Reshaping a helical minibinder against a MarR-type protein

The surface covered by the binder ran from a positively charged amino-terminal helix, across a hydrophobic patch, to a polar loop. It belonged to an HTH marR-type domain-containing protein from Actinomycetota.

Target sequence: MGRLARKTASPDLGILGARLLFGLQGELFRRGAELGFNDLRPQHGAVLAYLDENGLRQTEITRLAGRNKQTIGAILDELERLGYLTRVPDPTDRRARLVMPTARGTAWMEVSDAIIADIERRHARMVGEEDYAAFLNTLKIITGSV

Starting binder, 66 residues: METREELYASYYAAAYNAGWEVKDAAEEKIEKEGLSEEEAKELRDIADVIIAEIFKEAFDEFEKQQ

The two are predicted to dock like this:
């Protein structure tokens, strides 16, 4: 049995992690497209996931997303062009920008939160509520690195 | 001048983008060729392995730069 066959038969943590990430994001953006958000790609998620109705500094989005500044800047430019967000001067520091969702951005926040909640409910039904809660807690510990 | 965090983010972004290329190609093939549910599952399983290898290779390269 070759290495590929062994890994497909008994996936390791890396394969399961990739499956979870790309499977979840694939479903999210596919279902979003069905609801009228067909101009979004999963790569936009680096910014979209952190949109806040009260606004957030561009530097904070960069920090939360864990991506480099140039990548976040390019995504912000595209999402602004597509009508999901605007950037306004921060009233406390005019050299800084606050990223504000538009009405379309807010609609995406609501739709995406609902889709993710639905995905999580499906997973919880598959394994049981208690086991799913334990899984999330363990994953949070592992990914949080203390 | 790149910090360790900025360098990590660059390798992650490259792997993430490449991973989506693999995922998109697999889904396009499934749709275009009308693959059965069983055939689709097999292709997706293979794609998941390839994506994991892309991330592993990217992080191995990142660690070499340390």
């Amino acid at each position: 049995m070759g290495r590929l066959a062994r890994k497909t038969a008994s996936p390791d943590l890396g394969i399961l992690g990739a499956r979870l990430l790309f499977g979840l994001q694939g479903e999210l953006f596919r279902r979003g497209a069905e609801l009228g958000f067909n101009d979004l790609r999963p790569q936009h998620g680096a910014v979209l996931a952190y949109l806040d109705e009260n606004g957030l500094r561009q530097t904070e989005i960069t920090r939360l997303a864990g991506r480099n500044k140039q990548t976040i800047g390019a995504i912000l430019d595209e999402l602004e062009r597509l009508g999901y967000l605007t950037r306004v001067p921060d009233p406390t520091d005019r050299r800084a920008r606050l990223v504000m969702p538009t009405a379309r951005g807010t609609a995406w926040m609501e739709v995406s939160d609902a889709i993710i909640a639905d995905i999580e409910r499906r997973h919880a039904r598959m394994v049981g509520e208690e086991d799913y809660a334990a899984f999330l807690n363990t994953l949070k510990i592992i990914t949080g690195s203390v | 001048m790149e910090t360790r965090e900025e360098l990590y983010a660059s390798y992650y972004a490259a792997a993430y983008n490449a991973g989506w290329e693999v995922k998109d190609a697999a889904e396009e093939k499934i749709e275009k060729e009308g693959l059965s549910e069983e055939e689709a599952k097999e292709l997706r399983d293979i794609a998941d392995v390839i994506i994991a290898e892309i991330f592993k290779e990217a992080f191995d390269e990142f660690e070499k730069q340390q």

The binder's first helix laid Y16 and W20 against target F22 and Q43, while its second offered acidic side chains to target R3 and R19. All structures and binding changes were computed, with nothing measured in a laboratory. Each step mutated the best design so far, called the template. Mutated residues always belong to the binder, and the partners they touched to the target.

1. We began with A9D, V49E, E53R and F55Y. A9 had touched R67, V49 had nestled among L4, K7, T8 and I15, E53 had paired with R3, and F55 had met F22. Once these mutations were made, the predicted grip was far looser. No reliable pose emerged; plausibly, glutamate suited the largely hydrophobic niche poorly and arginine repelled target R3.

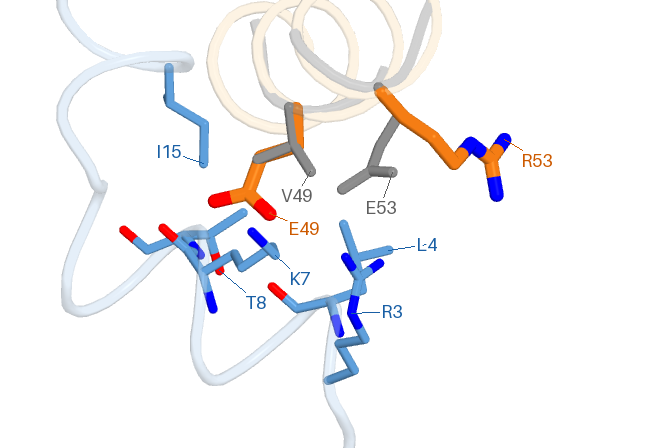
V49E and E53R overlaid on the template's pose near target R3, L4 and I15, with old side chains gray, new ones orange and target residues blue. The close-ups each come from a single predicted structure, whose polar contacts are dashed; only those that persist from model to model count as bonds in the text.

2. E53D shortened the side chain that formed a salt bridge with R3. It left the modeled hold about as it was, and the template stayed. Aspartate kept the bridge, suggesting that either acid could reach.

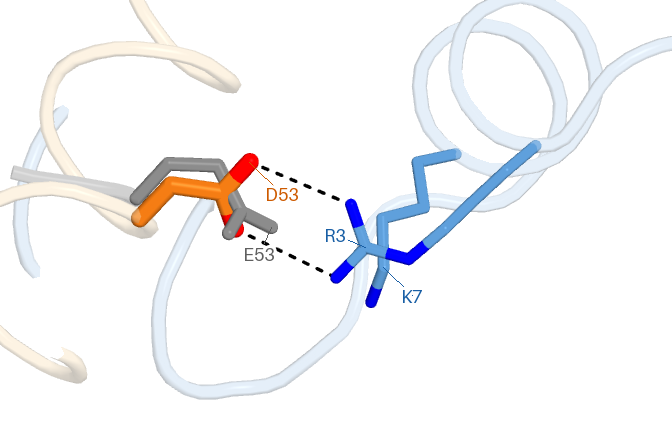
E53D beside target R3 and K7.

3. Next came Y16N, W20I, K23Y and A52W. Y16 and W20 had covered F22, Q25 and Q43, K23 had grazed F22, and A52 had rested on I15. Modeled together, they appeared to impair binding severely. The binder could not be placed confidently, perhaps because central rings were lost or tryptophan crowded target I15.

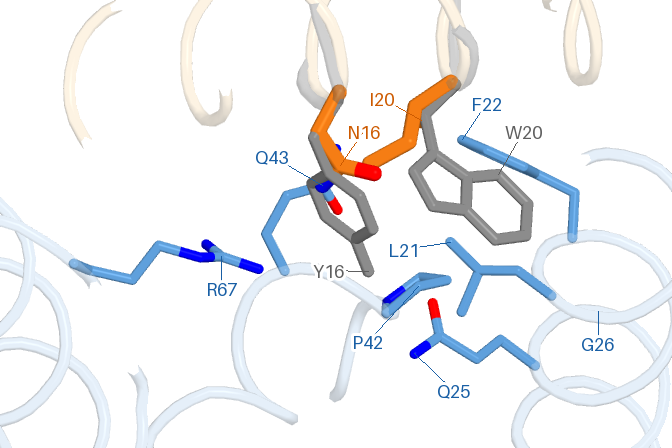
Y16N and W20I overlaid on the template's pose near target F22, Q25 and Q43.

4. A9N, S10N, G19Y and E53Q replaced residues that had met R67, N68, F22 (faintly) and R3, respectively. Relative to the template, they made a much poorer predicted binder. Its position was uncertain; tyrosine may not have fitted in glycine's space, and glutamine could not form the salt bridge.

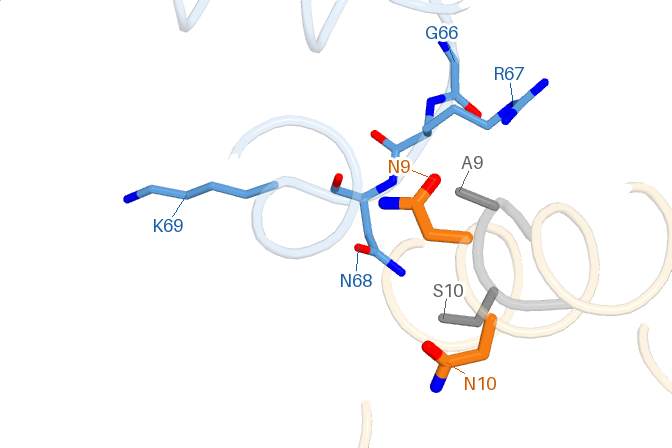
A9N and S10N overlaid on the template's pose near target G66, R67 and N68.

5. This step combined A9N, S10D and K23Y. A9 had leaned on R67, S10 had hydrogen-bonded to N68, and K23 had brushed F22. So mutated, the binder was predicted to bind more readily, and it became the template. N9 hydrogen-bonded to the backbone of G66, D10 kept the bond to N68, and Y23 lay against F22 and G26. The loop bond, the added aromatic packing or both could have helped.

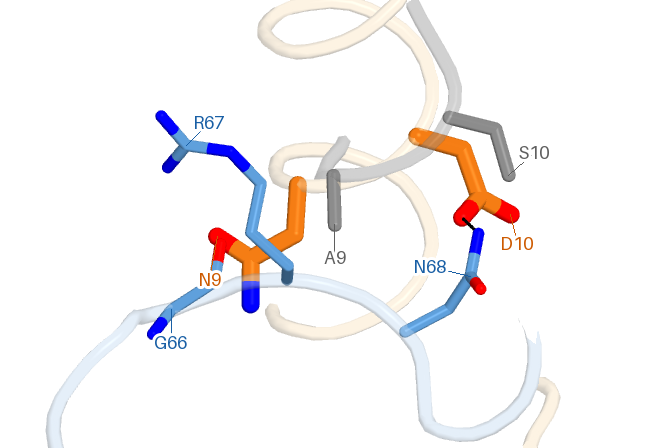
A9N and S10D beside target G66, R67 and N68.

6. N9V replaced the asparagine bonded to the backbone of G66. Per the model, binding moved sharply downward. No dependable pose remained. Valine's branched side chain cannot hydrogen-bond, which probably made it a poor partner for this polar loop.

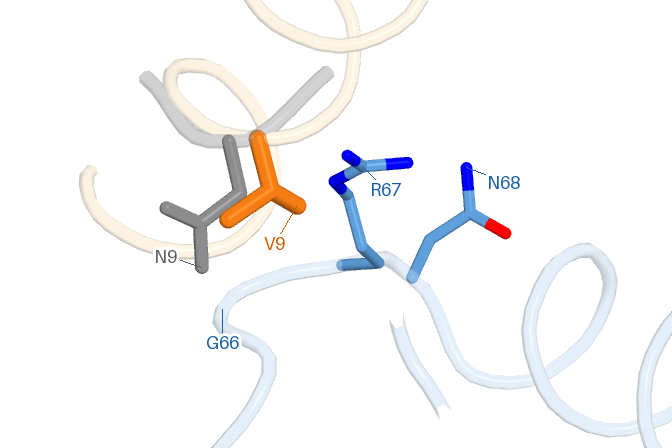
N9V beside target G66, R67 and N68.

7. Y12W, G19F and W20Y came together. Y12 had touched R67, G19 had skimmed F22, and W20 had spanned F22, Q25, G26, P42 and Q43. Once they were made, the binder was expected to grip far more loosely. Its placement was unresolved, though crowding at position 19 or a smaller ring at 20 could have been responsible.

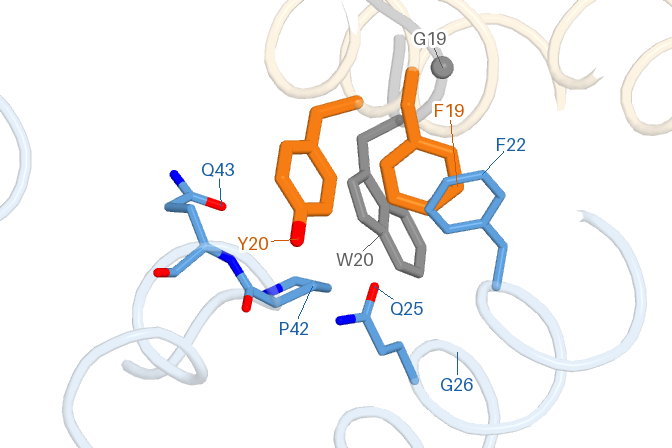
W20Y and G19F beside target F22, Q25 and Q43.

8. The mutations were M1Q, Y12D, Y23F and V49E. M1 had no steady partner, Y12 had met R67, Y23 had covered F22 and G26, and V49 had sat among L4, K7 and I15. They left the computed hold much looser. There was no trustworthy pose, but a charge in the niche around position 49 was again a suspect.

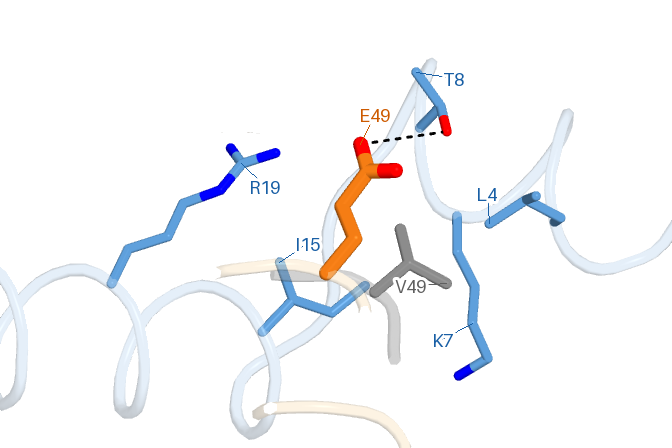
V49E beside target L4, K7 and I15.

9. E5K, E42Q and I50E changed residues without lasting target contacts, while E53D changed the partner of R3. This combination, when modeled, appeared to enhance binding, and it became the template. D53 kept the salt bridge and the other three still had no steady partners, while Y12 eased away from R67 and W20 from Q43. These contacts did not explain the gain.

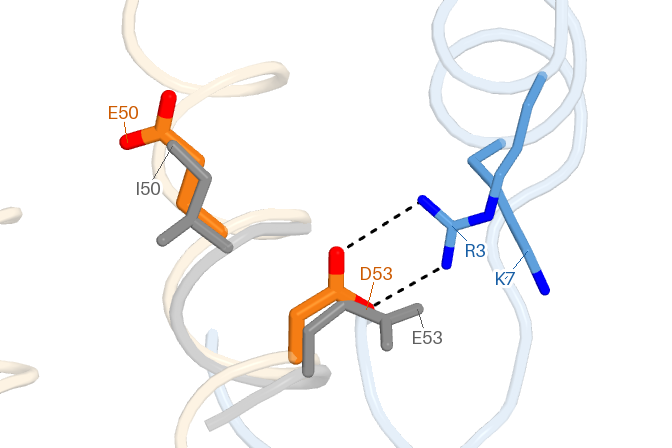
E53D and I50E with target R3 and K7.

10. Then came Y12R, Y23L, I46W and V49R. Y12 had grazed L21 and R67, Y23 had covered F22 and G26, and I46 and V49 had shared L4. Relative to the template, the predicted binder was far poorer. It found no convincing pose; the arginines may have been repelled by target R67 and K7.

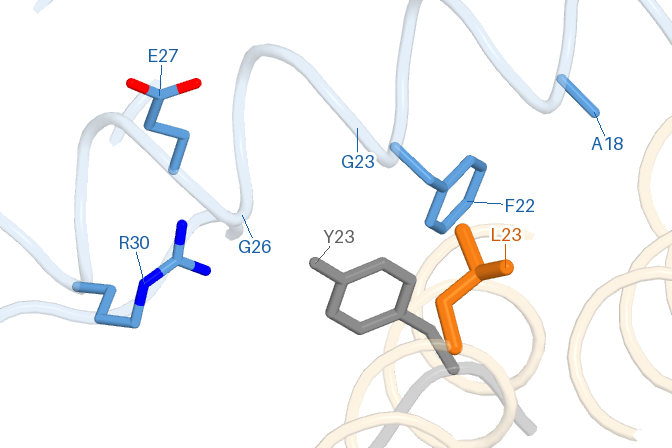
Y23L overlaid on the template's pose near target F22 and G26.

11. A13D replaced an alanine resting against R67. Carrying this mutation, the binder was predicted to bind more readily, and it became the template. D13 formed a salt bridge with R67 and a hydrogen bond to T71, while binder E6 and N9 gained hydrogen bonds to N68. Matching the arginine's charge probably secured this end of the helix against the loop.

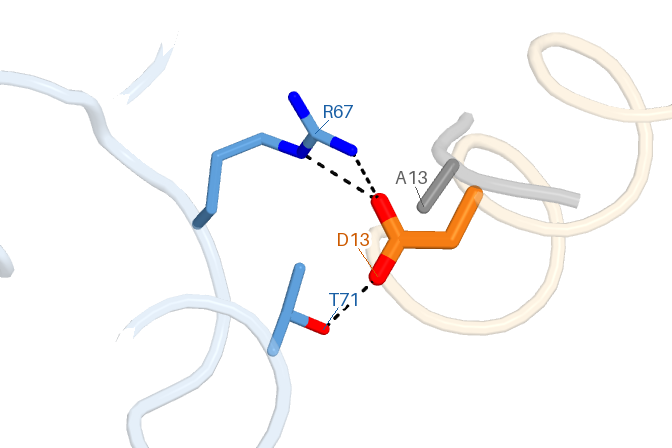
A13D beside target R67 and T71.

12. Y16H altered a tyrosine that had pressed against L21, F22 and Q43 and hydrogen-bonded to Q25 and the backbone of P42. Per the model, binding fell steeply. Histidine only brushed L21, F22 and R67, and was probably too short to fill the site or reach those hydrogen-bond partners.

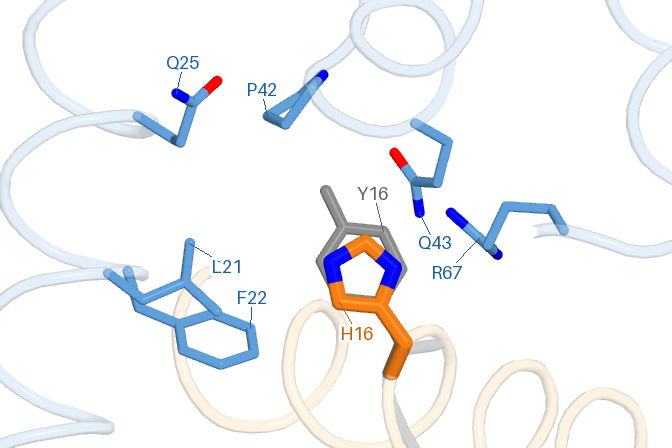
Y16H beside target L21, F22, Q25 and P42.

13. K5I replaced a lysine in faint contact with G66 and N68. Once it was made, the predicted grip was looser. Isoleucine had no steady partner, and binder E6 and N9 lost their bonds to N68 and G66, respectively. The harm may thus have been indirect.

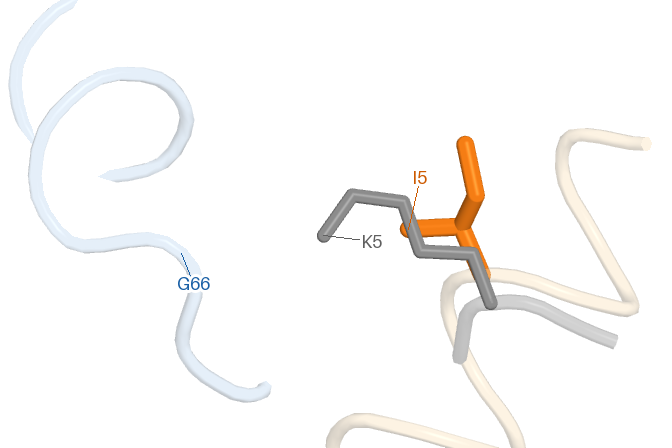
K5I with target G66.

14. V49W enlarged the residue seated among L4, K7 and I15. It left the modeled hold far looser. Tryptophan kept those partners, but binder I46 lost L4 and binder N17 lost its hydrogen bond to Q43, suggesting that the bulk had shifted the binder.

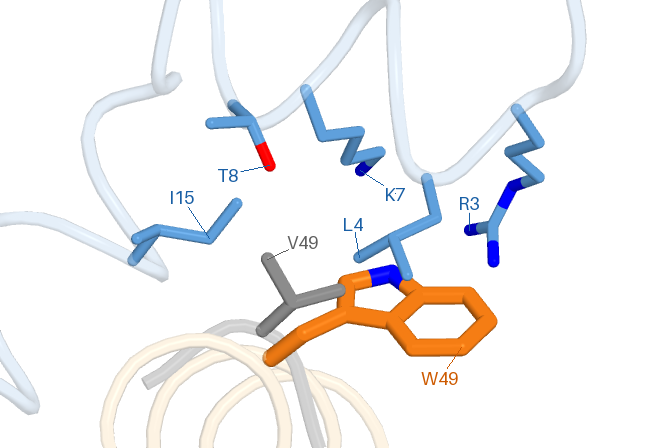
V49W beside target L4, K7 and I15.

15. This step joined Y16N, N17Q, Y23L and F55G. The three aromatic residues had all touched F22, and N17 had bonded to Q43. What was modeled here appeared to impair binding greatly. No clear pose survived, plausibly because so much packing around target F22 was removed.

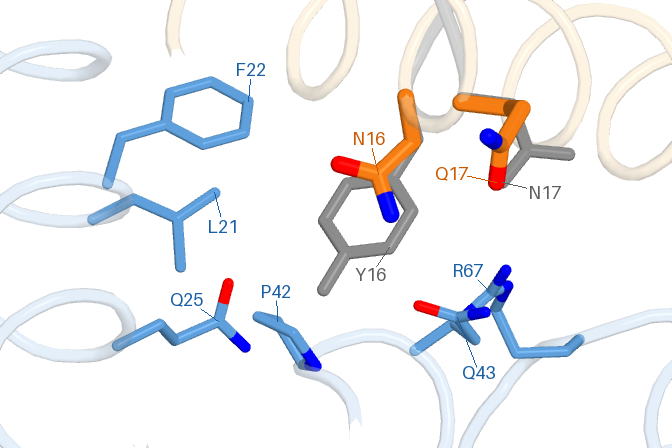
Y16N and N17Q beside target F22, Q25 and Q43.

16. E6T, G19F and W20M followed. E6 had bonded through its backbone to N68, G19 had grazed F22, and W20 had stretched from F22 to Q43. Against the template, they made a much poorer binder in the prediction. The pose was unreliable; bulk at position 19 and loss of tryptophan again could not be separated.

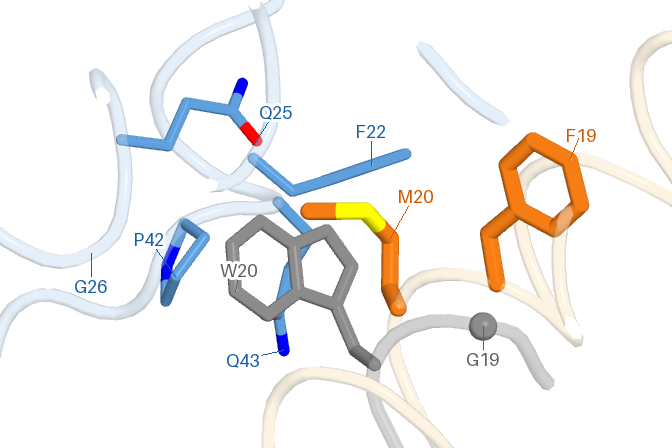
W20M and G19F beside target F22, P42 and Q43.

17. The mutations were N9W, D10S and V49F. N9 had bonded to G66 and N68, D10 to N68, and V49 had touched L4, K7 and I15. With these, the binder was expected to bind far less readily. W9 still bonded to G66 and S10 to N68, but F49 now also touched R3, which lost its salt bridge to binder D53. Crowding at position 49 was a plausible contributor.

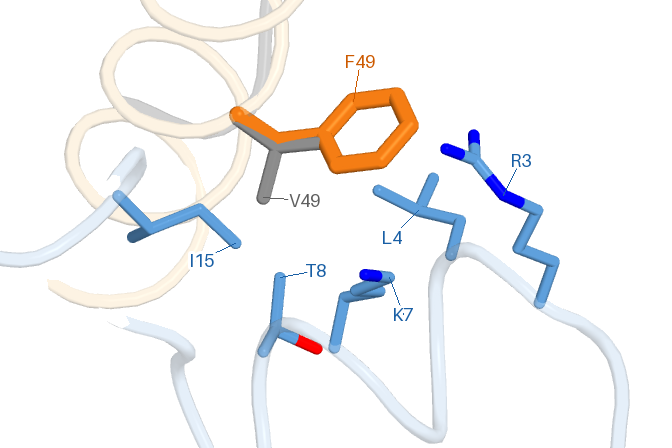
V49F beside target R3, L4, K7 and I15.

18. D10Y, Y23M, D45Q and D53S replaced residues that had engaged N68, F22, R19 and R3, respectively. Per the model, binding moved far downward. Y10 and M23 made only glancing contact, Q45 kept T8 but lost the bridge to R19, and S53 let go of R3. These losses probably added up.

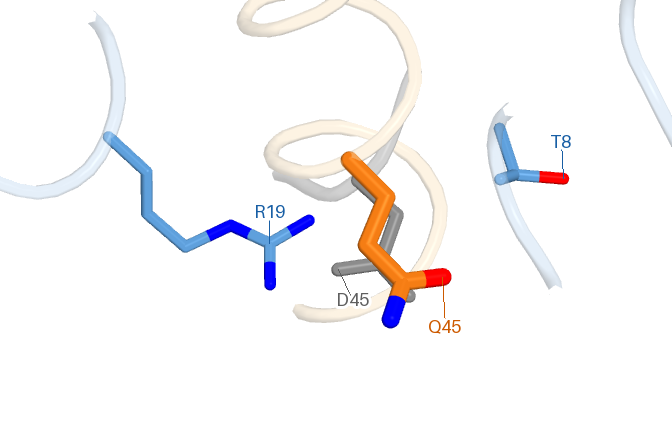
D45Q beside target T8 and R19.

The best design came from step 11 and was predicted to bind far better than the start. It carried E5K, A9N, S10D, A13D, K23Y, E42Q, I50E and E53D.

Final sequence: METRKELYNDYYDAAYNAGWEVYDAAEEKIEKEGLSEEEAKQLRDIADVEIADIFKEAFDEFEKQQ

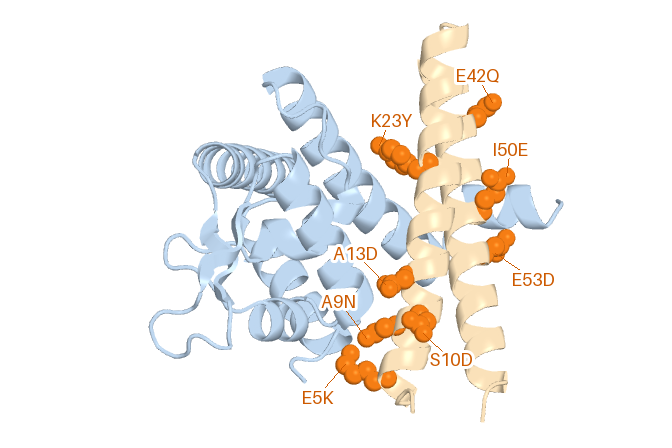
The final complex, with the target pale blue, the binder pale orange and side chains that differ from the start as orange spheres.

The predictions favored an aromatic center, with binder Y16, W20, Y23 and F55 around target F22, although only Y16 was tested alone. At the target's G66–N68 loop they favored polar partners, namely N9, D10 and especially D13 opposite target R67. On the second helix, the favored design kept acids at 45 and 48 for target R19, either acid at 53 for target R3, and a compact hydrophobic valine at 49. The predictions argued against shrinking Y16, placing valine at 9 or isoleucine at 5, and adding bulk at 49. Less certainly, since these came only in combinations, they also disfavored charge at 49, large rings in place of G19, and removal of the salt-bridging acids.